# Mutations in a minibinder against a ketosteroid isomerase-like protein

The target was a bacterial ketosteroid isomerase-like protein, with this sequence: MTSEQSRDLVRRAWRSFSSRDADTIAAFFTADAEWLAPAGNATATALGGPSHMVGRDAITRFLAVDFHRLFVADVSLDFRGFYADGDVVVVEETMTATPAGGGSYRNDYCFVFELRDGRIHRVREYLDTAAGHRMLGGSAPAQPVTRERSGPPPRPAAPA

The 64-residue binder began as: MKFTEEQKEALKQIEKIIEKILGGNYSPEEKIRLLDEIEKIAEEYGIENLHEAIFILVRAYKKR

In silico complex, binder last:
């Protein structure tokens, strides 16, 4: 894909995450897509799931459902930029939200998207993990989404 | 939160499209085109923080 096409694809994908519509979200990912977030990050810890999600079903479930169990209100995304080079897109964003345990959450993120066949194949997520643990430490999700996340990991802390 | 009357009407249009995405029997590709339509409306009427607006409208839809 051209850099412009790749950037537009990733921008549309981020918009679909806000819809909470699992079918629409899933359409942006390859079947074997992976999402890699820092090991032991606060969101994965709070939700009791892995930081490395494998497969479209796991990623979609987290983006459509699990994320909202932890970030229950006032979710705001401030995109600082989308930077593309061929099939690679880098996204910088700040997320603020109200987590399930109360208080406020704010973190700065960098995501590296790798596209394949017009879909997202890999996401590498980078964030301030110390800040995440300070703000989410001891937070419990409003309700568990599922106990059976074997195979498909939960989504990374992309909004977290 | 301090929206003009035109922006309020644009948000009503966006809300109807969200209802189609969440409640309709559209294909994923059709739902993606509906999301593109939301973006065009937001750009035309100067709706900032579109992702926030979508989160709010989806939450309101699920409350009924």

Every structure and outcome here was predicted by computation, and none was measured in an assay.

1. For the I18V mutant, the interface was predicted to bind better. Neither side chain at this site in the binder's first helix kept a steady hold on the target. Elsewhere, binder H51 gained packing against target W14 and a hydrogen bond to target S18, so the effect may have been indirect. I18V joined the parent sequence.

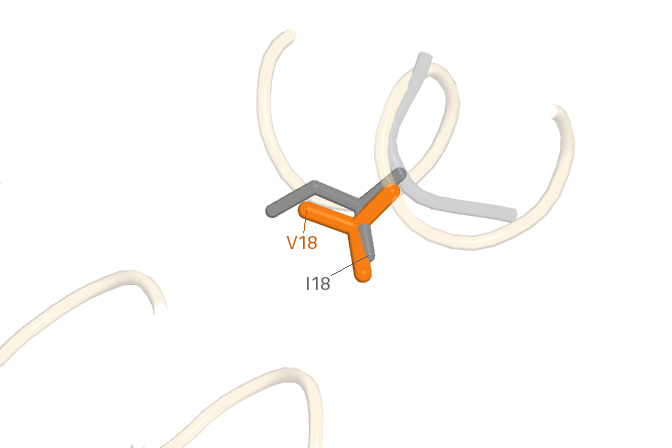
I18V has no target residue close enough to draw; close-ups show the old side chain in gray, the new in orange and target residues in blue. Each close-up shows one of several predicted models, with close polar atoms joined by dashes; the text follows the consensus of the predictions, so the two can differ.

2. Incorporating E39W and R59H was predicted to reduce affinity sharply. In the binder's second helix, E39 had formed salt bridges with target R11 and R15; in its third, R59 had hydrogen-bonded to the backbone of target V72. The mutant found no reliable placement. Tryptophan cannot balance arginine's charge, though either mutation could have been responsible.

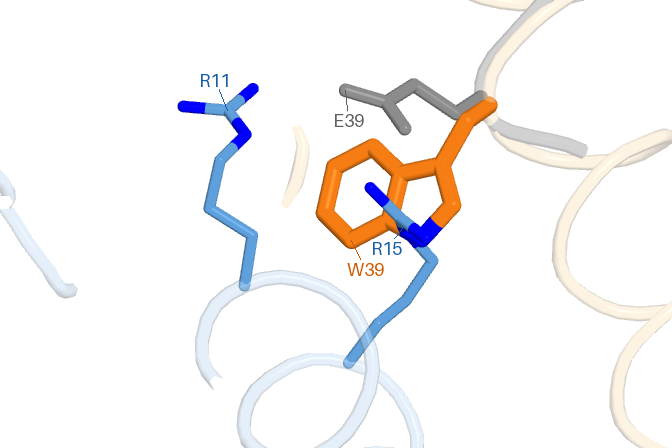
E39W, overlaid on the parent's pose, with target R11 and R15.

3. When E9K and E52K were introduced, the predicted verdict was severe impairment. Binder E9, in the first helix, had no lasting target contact. E52, in the third, had lain against target V75 and D74. Lysine might have been expected to suit that aspartate, yet the complex became uncertain, and the contacts did not explain why.

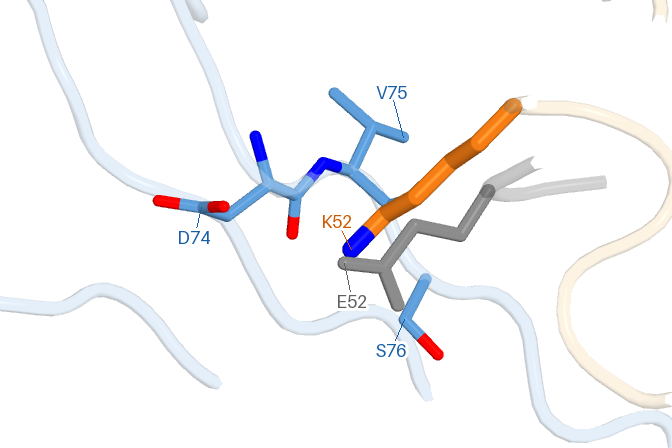
E52K with target D74, V75 and S76.

4. The binder was changed by L22F and L50Y, and what followed was a large loss of predicted binding. L22, in the first helix, had rested on target D21, while L50, in the third, only grazed target R15. No dependable pose emerged, perhaps because one or both aromatic rings were too bulky.

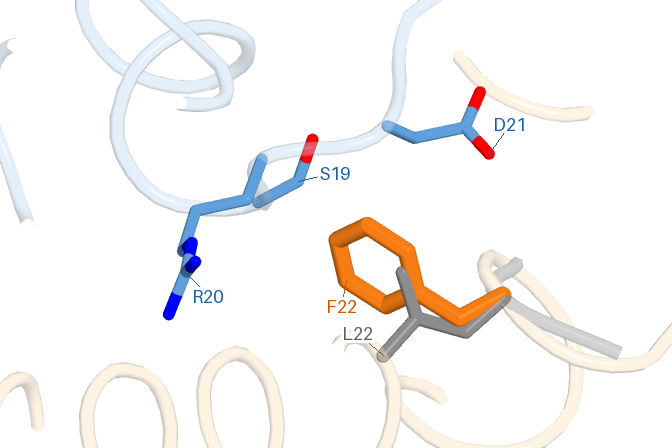
L22F, overlaid on the parent's pose, with target S19, R20 and D21.

5. E39L alone was a major downgrade to predicted binding, leaving no convincing complex. Leucine could offer packing, but not the glutamate's salt bridges to target R11 and R15. Together with the tryptophan mutant, this suggested that binder position 39 needed its negative charge.

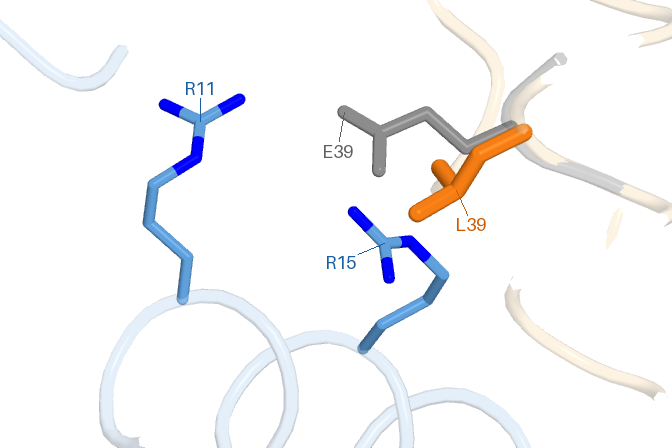
E39L, overlaid on the parent's pose, with target R11 and R15.

6. For the I21N and L35V mutant, the interface was predicted to bind far worse. Binder I21, in the first helix, had leaned on target D21, and L35, in the second, on target R15 and S16. Asparagine is more polar and valine shorter, so weakened packing may explain why the binder's position became uncertain.

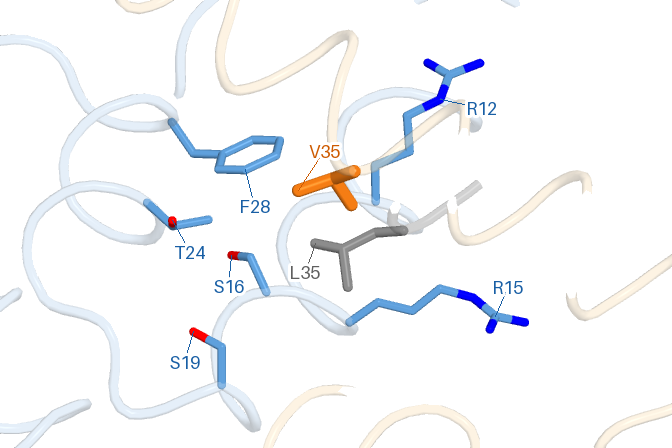
L35V with target R12, R15, S16, S19, T24 and F28.

7. Incorporating I21V and L35P also cut predicted affinity steeply, with no trustworthy pose. Valine shortened the side chain facing target D21. Proline replaced the leucine against target R15 and S16, and may have distorted the binder's second helix. Neither position had been tested alone.

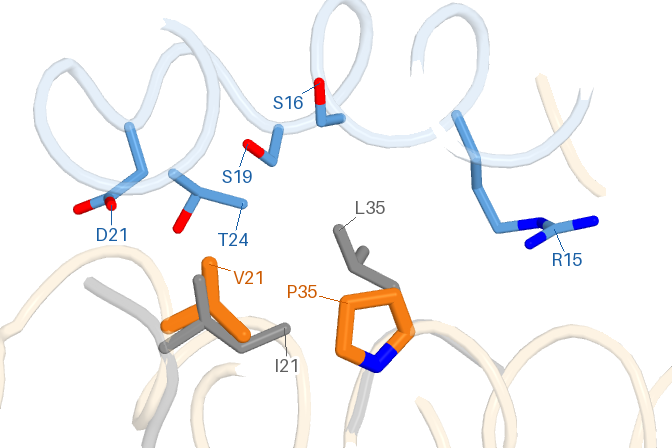
L35P and I21V, overlaid on the parent's pose, with target R15, S16, S19, D21 and T24.

8. With K31R and K62E, the predicted verdict was heavy impairment. Binder K31, in the second helix, had formed salt bridges with target D21 and D23 and touched T24. K62, near the end of the third helix, had lain along target R20. Both new charges looked compatible with those neighbours, so the contacts left the loss of a clear pose unexplained.

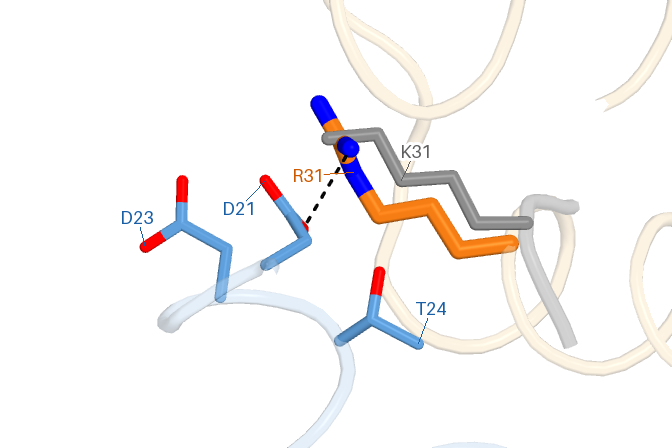
K31R with target D21, D23 and T24.

9. The binder was changed by P28V, and predicted binding fell a long way. P28 had sat against target D23 at the start of the binder's second helix. Proline often suits the beginning of a helix, and its compact ring may have fitted where branched valine did not. The mutant had no well-defined docking position.

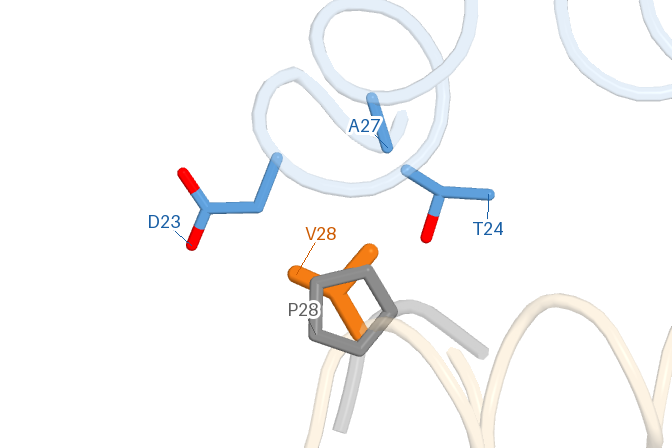
P28V with target D23, T24 and A27.

10. H51D with I54L, both in the binder's third helix, was an upgrade to predicted binding. H51 had packed against target W14, R15, L77 and F79. The smaller aspartate kept the L77 contact and the hydrogen bond to target S18, and added a salt bridge to R15. L54 retained isoleucine's contact with S18 and also reached R15, while binder F55 gained target L77. An acid beside this arginine-rich helix plausibly helped, though the two mutations were not separated. Both entered the parent sequence.

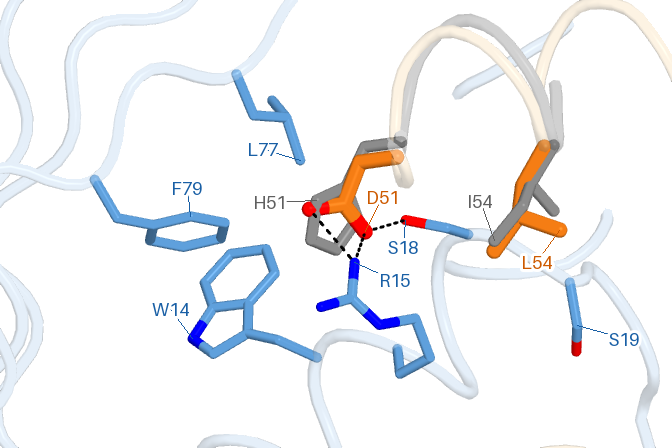
H51D and I54L with target W14, R15, S18, S19, L77 and F79.

11. For the D51L and L54E mutant, the interface was predicted to bind much worse, and the pose became unreliable. Leucine at binder position 51 could form neither the salt bridge to target R15 nor the hydrogen bond to S18. Glutamate put a charge where L54 had packed against those residues. Apparently it mattered where the acid sat.

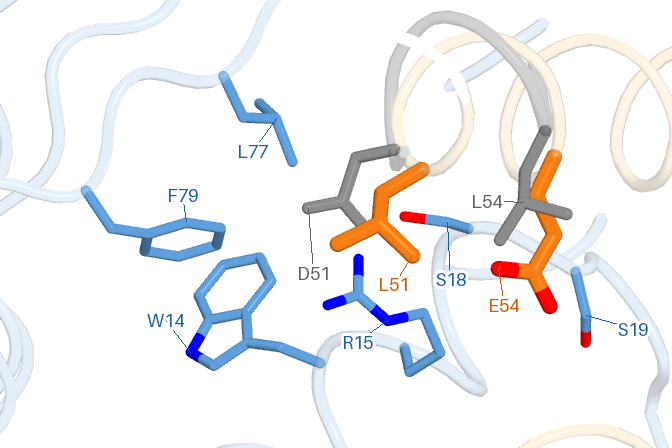
D51L and L54E, overlaid on the parent's pose, with target W14, R15, S18, S19, L77 and F79.

12. Incorporating L50E and R59E was predicted to boost affinity. At binder position 50, packing against target R15 gave way to a salt bridge. Binder D51 lost its own bridge to R15 and paired with target R11, while L54 lost touch with R15. E59 gave up arginine's hydrogen bond to the target V72 backbone and made no steady contact. Better charge pairing was a likely reason, although neither mutation was isolated. Both were carried into the parent sequence.

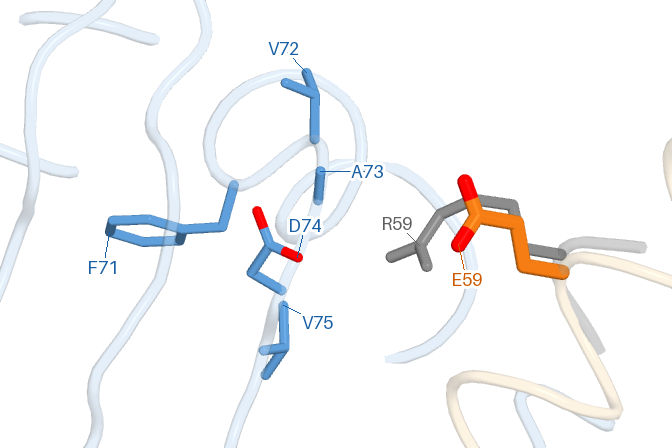
R59E with target F71, V72, A73, D74 and V75.

13. When N49A and D51G were introduced, the predicted verdict was marked impairment, with no secure placement. N49, in the loop before the binder's third helix, had hydrogen-bonded to the backbone of target L77. D51 had engaged target R11, S18 and L77. Alanine and glycine lack these polar side chains, and glycine may also have loosened the helix.

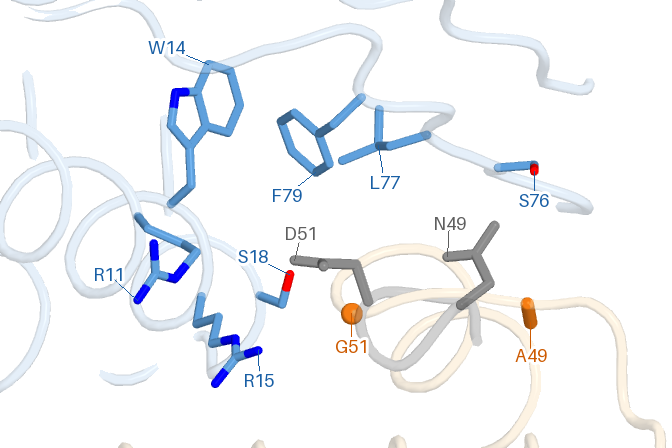
D51G and N49A with target R11, W14, R15, S18, S76, L77 and F79.

14. The binder was changed by E50D alone, and what followed was a steep drop in predicted binding. E50 had formed a salt bridge with target R15. Aspartate kept the charge, yet gave no credible pose. Being shorter and less favourable in helices, it may have reached R15 poorly or unsettled the third helix.

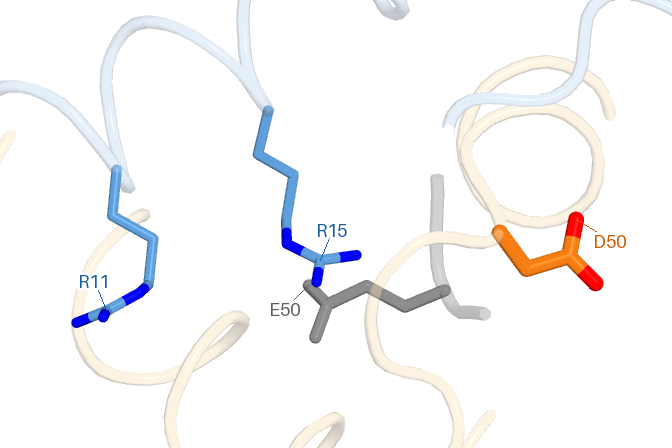
E50D with target R11 and R15.

15. I32T with V58T was a large downgrade to predicted binding. I32, in the binder's second helix, had nestled against target T24 and F28; V58, in the third, against target S19 and R20. Threonine kept their branching but brought a hydroxyl to each packing site, which may explain why the pose became uncertain.

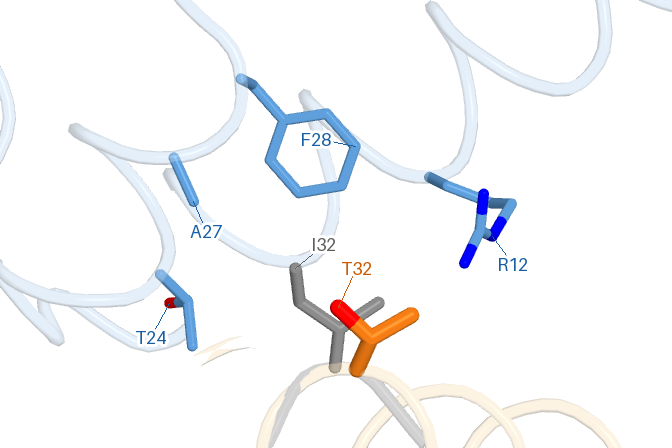
I32T, overlaid on the parent's pose, with target R12, T24, A27 and F28.

16. For the K31F and E50R mutant, the interface was predicted to bind far worse. The mutations removed the binder's salt bridges from K31 to target D21 and D23, and from E50 to target R15. The binder took a different pose, with F31 against target V112 and R50 without a steady partner. Lost charge complementarity was a plausible cause.

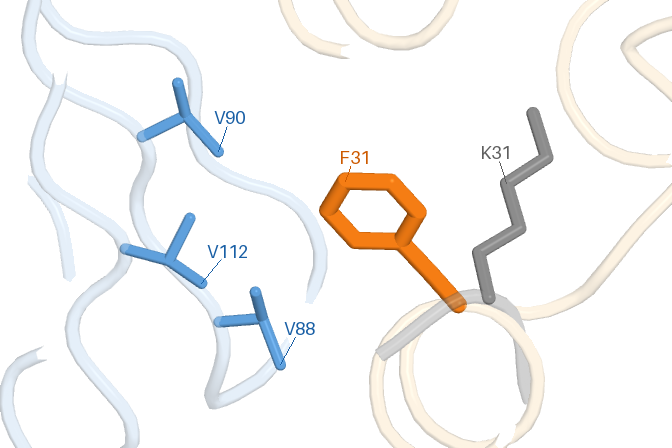
K31F, with the old binder overlaid on the new pose, beside target V88, V90 and V112.

The best design was mutant 12, carrying I18V, L50E, H51D, I54L and R59E. It was predicted to bind far better than the starting design, through a confidently modelled interface. Its sequence was: MKFTEEQKEALKQIEKIVEKILGGNYSPEEKIRLLDEIEKIAEEYGIENEDEALFILVEAYKKR

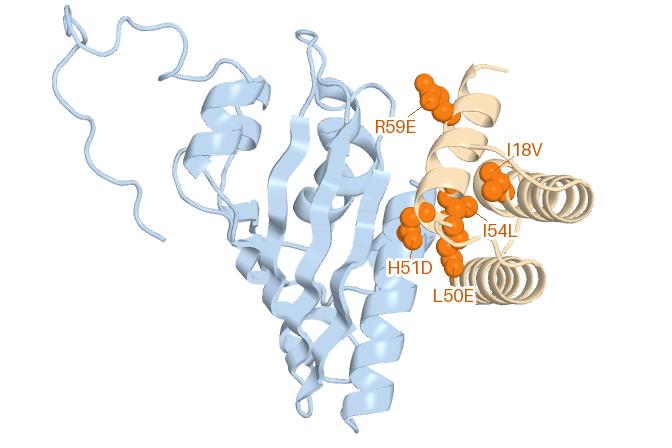
The final complex, with the target pale blue, the binder pale orange and side chains that differ from the start as orange spheres.

For this target, the predictions favored acids facing its arginine-rich helix: binder E39 and E50 against target R15, D51 against R11, and D36 against R12. Binder K31 supplied the opposite charge for target D21 and D23. Side-chain hydrogen bonds ran from binder position 51 to target S18, from N49 to the target L77 backbone, and from E52 to target S76.

The favored packing was nonpolar. Binder I21, L22, P28, I32 and L35 covered the target between R15 and F28. Binder L54, F55 and V58 covered target S18 through R20, with F55 also reaching H68, V75 and L77.

The clearest things to avoid, from single mutations, were leucine in place of the binder's acid at 39, a shorter acid at 50, and valine for proline at 28. Paired mutations argued more tentatively against shrinking the packing residues or making them polar, adding aromatic bulk, removing the hydrogen-bonding group at 51, or replacing K31.